The target is a PPOX class F420-dependent oxidoreductase from Catellatospora. Its site spans exposed strands, neighbouring loops and helices bearing hydrophobic and basic side chains.

Target sequence: MPTVADLEFGNYLLVTTFRKDGRAVPTPVWAVRDGADIYVWTVTDSGKVKRLRRSSKVTISDCDVRGKVTGPTIPARARLLGPDETAAVRHLLIKKYGLLGRLTLWGSRIRRGLDGTIGVRITDPAA

The starting 63-residue minibinder, the first lead: NLYKFQKDFLEKMYQIRKKLQGDDEDLDKEFKKEMKYFEEASKVDSILTLIAFIEALFVFAFN

Predicted starting complex, target first:
């Protein structure tokens, strides 16, 4: 069973967050690896961010765009990032997703402003 | 036409996400917000509509 540092994934990561009652909410997201950690960029005013503010506990797996799991599912910890770290995540996304990434980030800046999106750092669970 | 194709595609991606996540007030609110932005852009020009379409795809397909 891989760790976050070892997990292989393609263009989409299935990040599962949890409601207060424990119900799982799986979400396919763009994600990029940087060293041992995986980074996600998401809408600040979203259900997944609300759930992460309450609990950093997630599971992750490789998936397709529809959210069909295509590899092992592992436990992880997801932490919301500040503005400087979020800016670094945007740069990583441009490198991975090319023109569609650039258009998406540009459109999002116009639509939502810089504070309307937020980076997420995904690490192995605490020891 | 392009507008109808884009609208139908966004609705399809929303339904796929809804099947995956179940009933979710946050997903439904975000869909309404993004579709309103898309519909308003469609009344202006094709370039703004394309931008709105890409942003809605971001919300429903890979965010």
């Amino acid at each position: 069973m891989p760790t976050v540092a070892d997990l292989e994934f393609g263009n989409y990561l299935l990040v599962t967050t949890f409601r207060k009652d424990g119900r799982a909410v799986p979400t396919p997201v763009w994600a990029v690896r940087d060293g041992a950690d995986i980074y996600v960029w998401t809408v600040t005013d979203s259900g997944k961010v609300k759930r992460l503010r309450r609990s950093s506990k997630v599971t992750i797996s490789d998936c397709d765009v529809r959210g069909k799991v295509t590899g092992p599912t592992i436990p992880a910890r997801a932490r919301l990032l500040g503005p400087d770290e979020t800016a670094a995540v945007r740069h990583l996304l441009i490198k991975k997703y090319g023109l569609l990434g650039r258009l998406t980030l540009w459109g999002s800046r116009i639509r939502r402003g810089l504070d309307g999106t937020i980076g997420v750092r995904i690490t192995d669970p605490a020891a | 036409n392009l507008y109808k194709f884009q609208k139908d595609f966004l609705e399809k991606m929303y339904q796929i996400r809804k099947k995956l996540q179940g009933d979710d007030e946050d997903l439904d609110k975000e869909f309404k917000k993004e579709m309103k932005y898309f519909e308003e852009a469609s009344k202006v020009d094709s370039i703004l509509t394309l931008i709105a379409f890409i942003e809605a795809l971001f919300v429903f397909a890979f965010n």

No measurements enter this account; every structure and effect is predicted. Each candidate modifies the current lead and is compared with it. Replacements are always in the binder, and target residues are identified as such.

Problem: Do Asp26 to Arg and Ile51 to Gly leave predicted binding intact?

Solution: No, they impair predicted binding. In helix 2, Arg26 pairs with target Asp45 but turns a salt bridge with target Lys50 into a like-charge encounter. In helix 3, Gly51 gives up most packing against target Trp106. Either could be responsible.

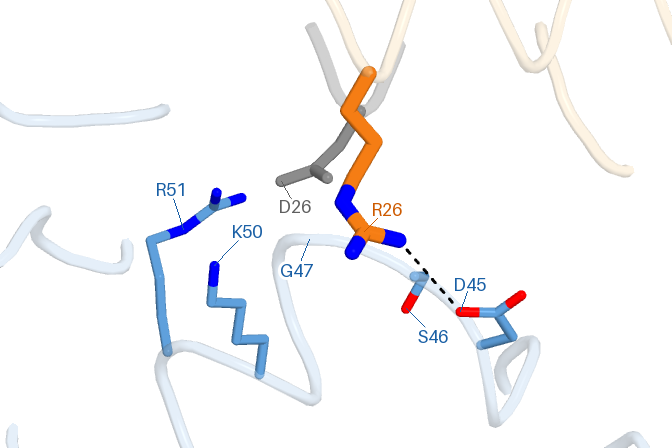
Asp26 to Arg near target Asp45 and Lys50, with the old side chain gray, the new orange and target residues blue. Throughout, dashed lines are the polar contacts of just the one model drawn; the text goes by what most predictions agree on, which may be fewer bonds.

Problem: Does the candidate with Arg17 to Gln and Leu20 to Ala outperform the current lead?

Solution: No, it is predicted to underperform badly, and no reliable pose emerges. Both original helix 1 residues rest on target Pro28, so shorter side chains may undermine that anchorage.

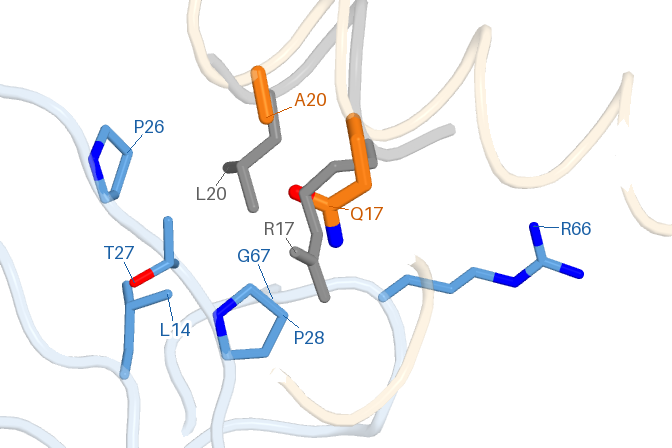
Arg17 to Gln and Leu20 to Ala, with target Pro26 and Pro28.

Problem: Is weaker binding predicted with Leu20 to Val and Phe62 to Leu?

Solution: Yes, weaker binding is predicted. Val20 no longer reaches target Pro28, and neighbouring Gln21 loses its hydrogen bonds. In the tail, Leu62 still touches target Tyr12 and Trp30 but loses the backbone bond to the latter.

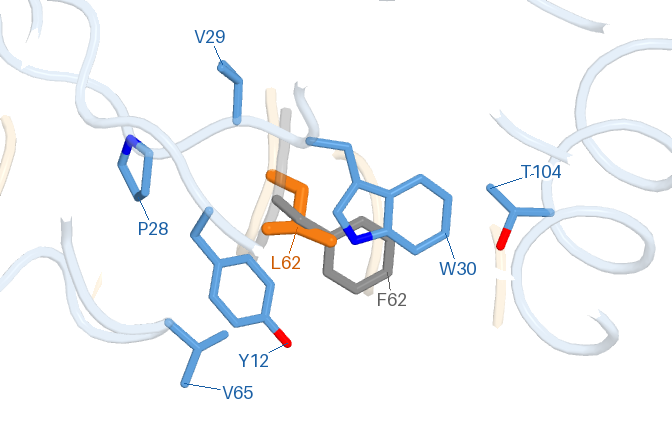
Phe62 to Leu beside target Tyr12 and Trp30.

Problem: Are Leu20 to Phe and Asn63 to Met harmful or helpful to the complex?

Solution: Very harmful, by prediction. Phe20 gains contact with target Leu14, but Arg17 leaves target Pro28. Met63 lacks the amide that bonds Asn63 to target Thr42, Val43 and Lys48, and added packing apparently cannot compensate.

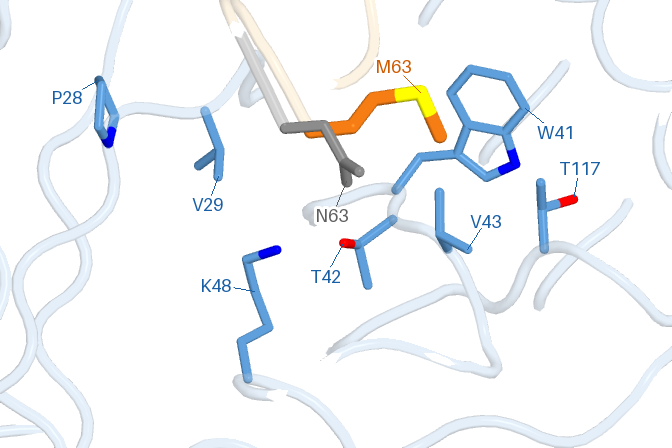
Asn63 to Met near target Thr42, Val43 and Lys48.

Problem: Do Glu30 to Gln and Lys33 to Glu leave predicted binding intact?

Solution: Yes, and predicted binding improves, making this the current lead. Gln30 removes a negative charge near target Asp45, which may help. Yet Glu33 trades a salt bridge to that aspartate for a like-charge approach, so the contacts do not readily explain the gain.

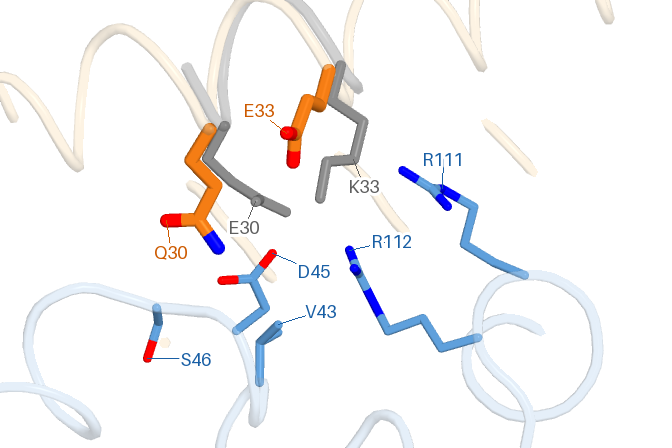
Glu30 to Gln and Lys33 to Glu near target Asp45.

Problem: Does combining Arg17 to Ala, Asp23 to Glu, Glu34 to Gln and Phe62 to Leu outperform the current lead?

Solution: No, the prediction is far worse. Ala17 loses target Pro28, and Leu62 shifts away from target Tyr12 and Leu100. Gln34 exchanges salt bridges for a hydrogen bond to target Arg111, while Glu23's backbone switches from target Arg23 to Arg19. The blame cannot be apportioned.

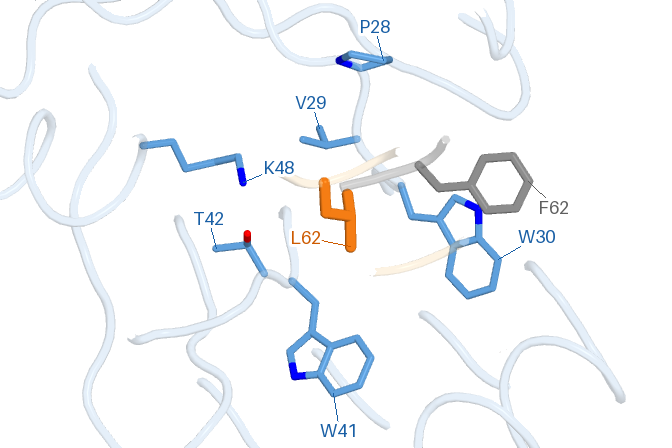
Phe62 to Leu near target Val29 and Trp30, with the old binder laid onto the new pose.

Problem: Is weaker binding expected with Gly22 to Ser and Glu33 to Arg?

Solution: Yes, much weaker binding is expected. Arg33 restores a salt bridge to target Asp45, but the loop following helix 1 loses its bonds to target Arg19 and Arg23. That turn may need glycine's flexibility.

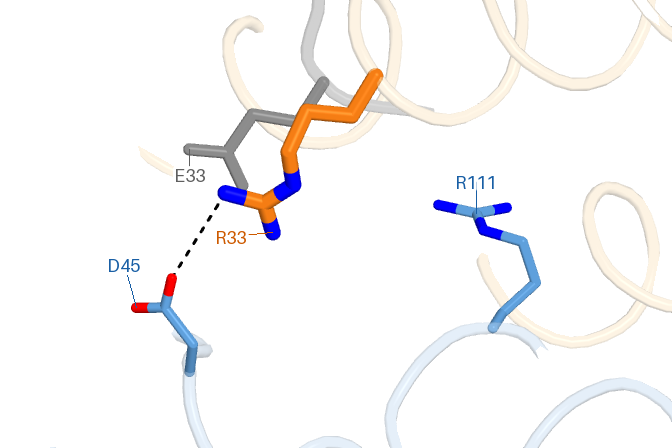
Glu33 to Arg near target Asp45.

Problem: Are Asp26 to Pro, Glu33 to Tyr, Glu34 to Gln and Phe62 to Asn harmful or helpful?

Solution: Very harmful in the model, which cannot place the binder confidently. Plausible causes include removing Asp26's charge beside target Lys50 and Arg51, and putting a small polar residue where Phe62 meets hydrophobic surface.

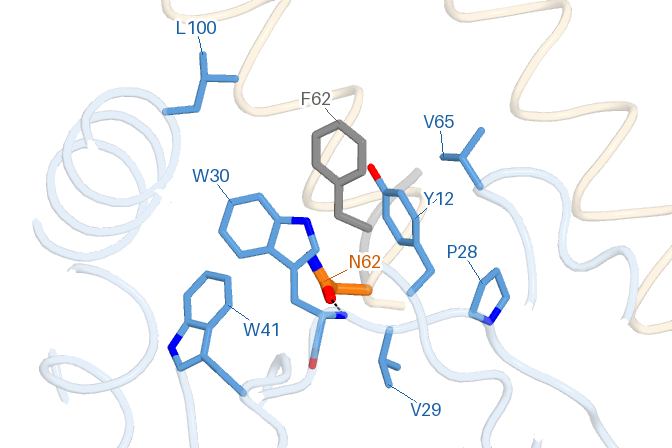
Phe62 to Asn, with target Tyr12, Trp30 and Leu100.

Problem: Do Asp24 to Gln, Lys29 to Glu, Glu55 to Arg and Phe62 to Met leave predicted binding intact?

Solution: No, predicted binding suffers greatly. Positions 24 and 29 lose salt bridges to target Arg19 and Asp45, respectively. Arg55 faces target Arg111 and Arg112, probably repelling them. Met62 keeps target Trp30 but loses Tyr12.

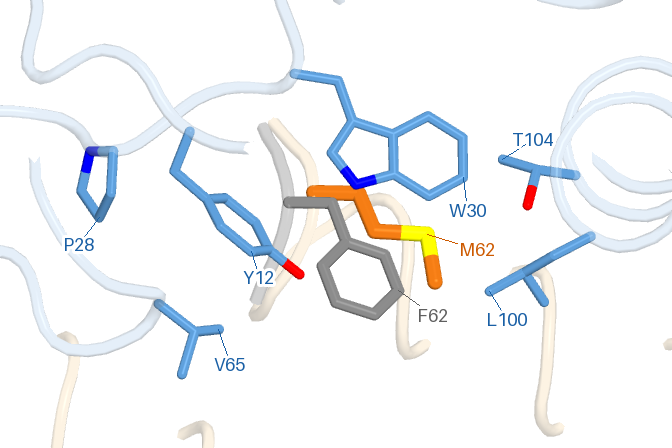
Phe62 to Met near target Trp30, Leu100 and Thr104.

Problem: Does the candidate with Asp23 to Glu and Ile51 to Leu outperform the current lead?

Solution: Yes, it does in the prediction, and becomes the current lead. Glu23 keeps the backbone bond to target Arg23. Leu51 extends its packing from target Trp106 to Gly107, and Ile54 regains target Thr104, suggesting a snugger fit between helices.

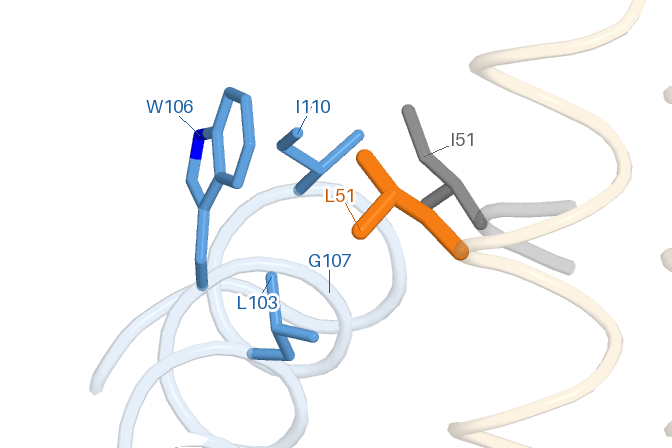
Ile51 to Leu beside target Trp106 and Gly107.

Problem: Is weaker binding predicted with Ile16 to Gly, Leu51 to Lys, Val59 to Glu and Ala61 to Asn?

Solution: Yes, far weaker binding is predicted. Gly16 loses target Arg66, Lys51 leaves target Trp106, and Asn61 only grazes target Pro28. Glu59 gains a salt bridge to target Arg112, but lost hydrophobic packing seems to matter more.

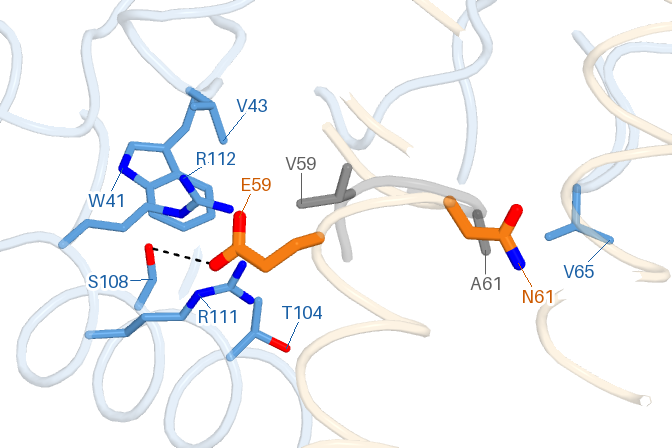
Val59 to Glu and Ala61 to Asn, with target Val65, Ser108 and Arg112.

Problem: Are Gln21 to Ser, Glu23 to Asp, Glu34 to Met and Tyr37 to Arg harmful or helpful?

Solution: Very harmful, by prediction, leaving no trustworthy pose. Serine may be too short for Gln21's bonds to target Pro26 and Thr27. Near target Arg111, Met34 removes an acid and Arg37 adds a potentially repulsive charge.

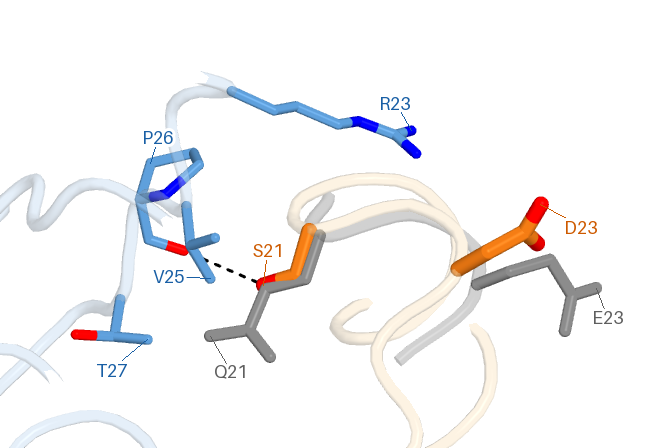
Gln21 to Ser and Glu23 to Asp, with target Arg23, Pro26 and Thr27.

Problem: Do Glu23 to Asp, Glu34 to Asp, Phe38 to Leu and Asp45 to Ser leave predicted binding intact?

Solution: No, predicted binding weakens. Asp23 keeps its backbone bond and Asp34 its salt bridges, while binder positions 38 and 45 stay off the interface. These contacts leave the decline unexplained, though elsewhere Arg17 loses its bond to target Pro28.

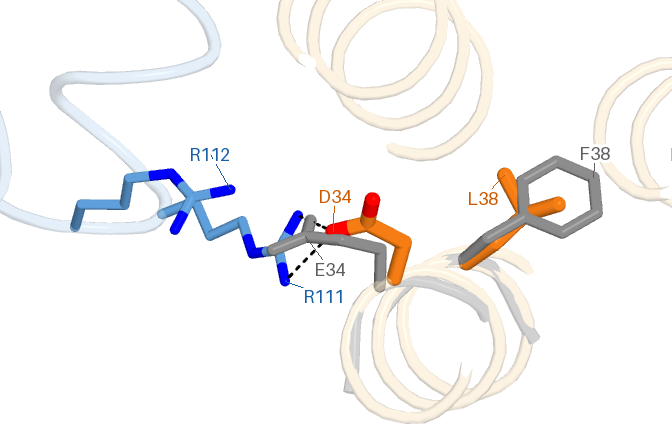
Glu34 to Asp and Phe38 to Leu, with target Arg111 and Arg112.

Problem: Does combining Glu34 to Gln, Leu50 to Phe, Glu55 to Asp and Ala56 to Gly outperform the current lead?

Solution: Yes, it is predicted to bind better and becomes the current lead. Phe50 newly reaches target Leu103, and Asp55 pairs with target Arg111 and Arg112. Gln34 gives up those salt bridges but hydrogen-bonds to the former; Gly56 makes no lasting contact. Phe58 gains target Thr42, Val43 and Ser108, so helix 3 may sit better, though no single replacement can be credited.

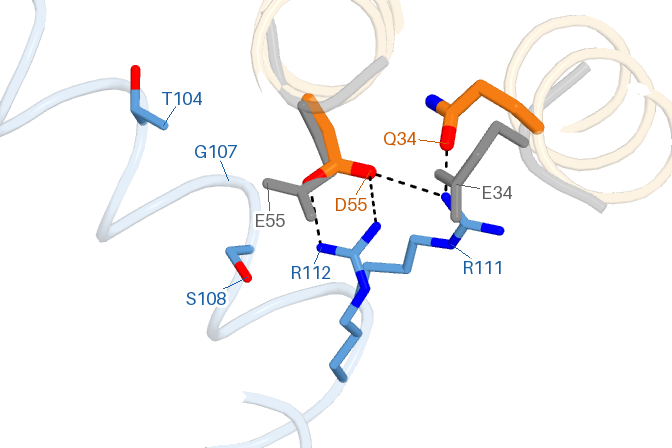
Glu55 to Asp and Glu34 to Gln near target Arg111 and Arg112.

Problem: Is weaker binding expected with Leu48 to Val and Phe62 to Leu?

Solution: Yes, weaker binding is expected. Val48 loses a glancing contact with target Ile110. Leu62 retains target Trp30 but exchanges Leu100 for Tyr12, while Phe50 and Phe58 lose packing. The smaller side chains may support helix 3 less well.

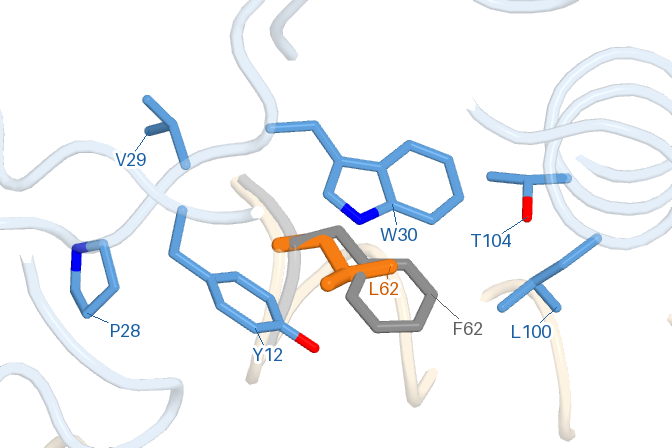
Phe62 to Leu near target Tyr12, Trp30 and Leu100.

Problem: Are Gln21 to Glu, Asp24 to Ser, Leu51 to Phe and Asn63 to Gln harmful or helpful?

Solution: Neither; the prediction is roughly neutral, and the current lead stays. Glu21 loses its hydrogen bonds and Ser24 the salt bridge to target Arg19. Phe51 spreads across target Leu103, Trp106 and Ile110, and Gln63 preserves bonds to target Thr42 and Val43. Gains and losses may cancel.

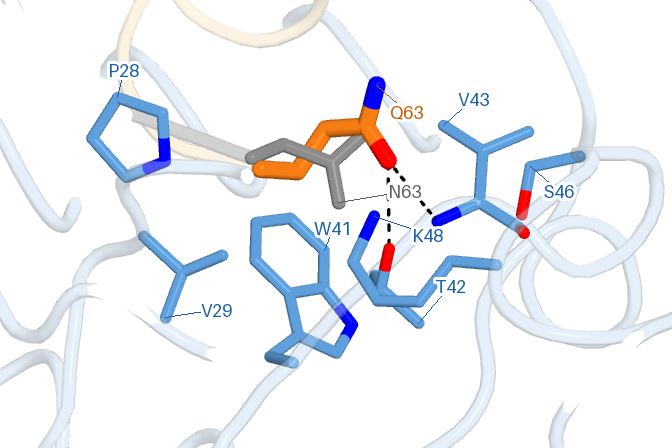
Asn63 to Gln near target Thr42, Val43 and Lys48.

Problem: Do Tyr37 to Glu and Phe58 to Ile leave predicted binding intact?

Solution: No, predicted binding is much impaired. Glu37 replaces packing on target Arg111 with a salt bridge. Ile58 misses target Thr42 and Val43, and Phe50 and Ile54 lose target Leu103. One or both aromatic rings appear important.

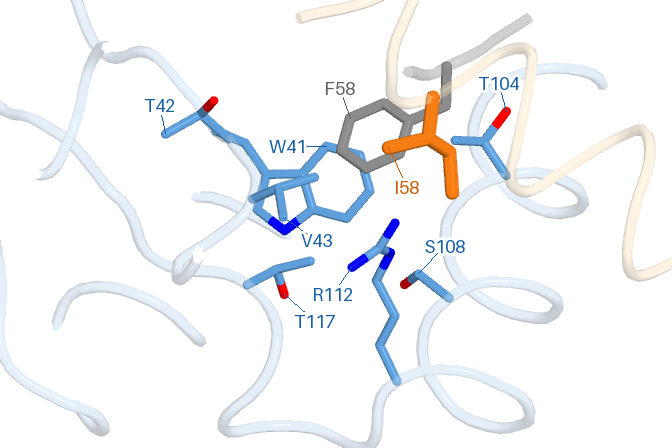
Phe58 to Ile among target Trp41, Val43 and Thr104.

The best design, predicted to be far better than the start and to have a confident interface, carries Asp23 to Glu, Glu30 to Gln, Lys33 to Glu, Glu34 to Gln, Leu50 to Phe, Ile51 to Leu, Glu55 to Asp and Ala56 to Gly.

Final sequence: NLYKFQKDFLEKMYQIRKKLQGEDEDLDKQFKEQMKYFEEASKVDSILTFLAFIDGLFVFAFN

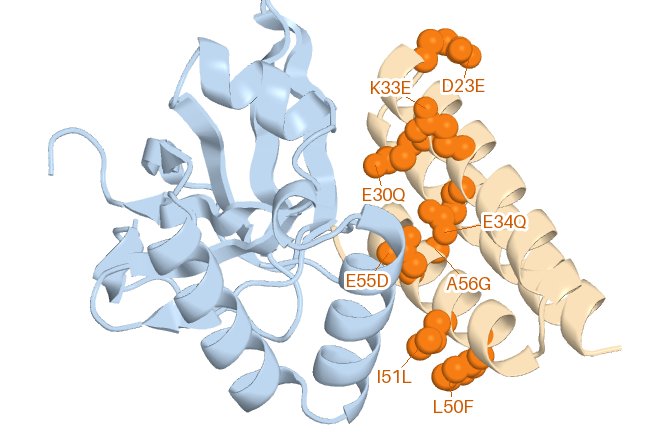
The final complex, with the target pale blue, the binder pale orange and side chains differing from the start as orange spheres.

Because replacements come in groups, preferences at single positions are inferences. The predictions favor hydrophobic side chains at binder positions 50, 51 and 54 along the target helix around Leu103, with Phe58 against target Trp41 and Val43 and Phe62 against target Trp30. They favor an amide at 63 to bond with target Thr42 and Val43. In helix 1, they favor Ile16 on target Arg66, and Arg17, Leu20 and Gln21 along the target strand from Val25 to Pro28, followed by Gly22.

Acids at binder positions 26 and 55 suit target Lys50 and the Arg111 and Arg112 pair, respectively, with Tyr37 packing on target Arg111. The predictions discourage positive charges facing these basic patches, shrinking the hydrophobic anchors, and sacrificing packing merely to gain a salt bridge.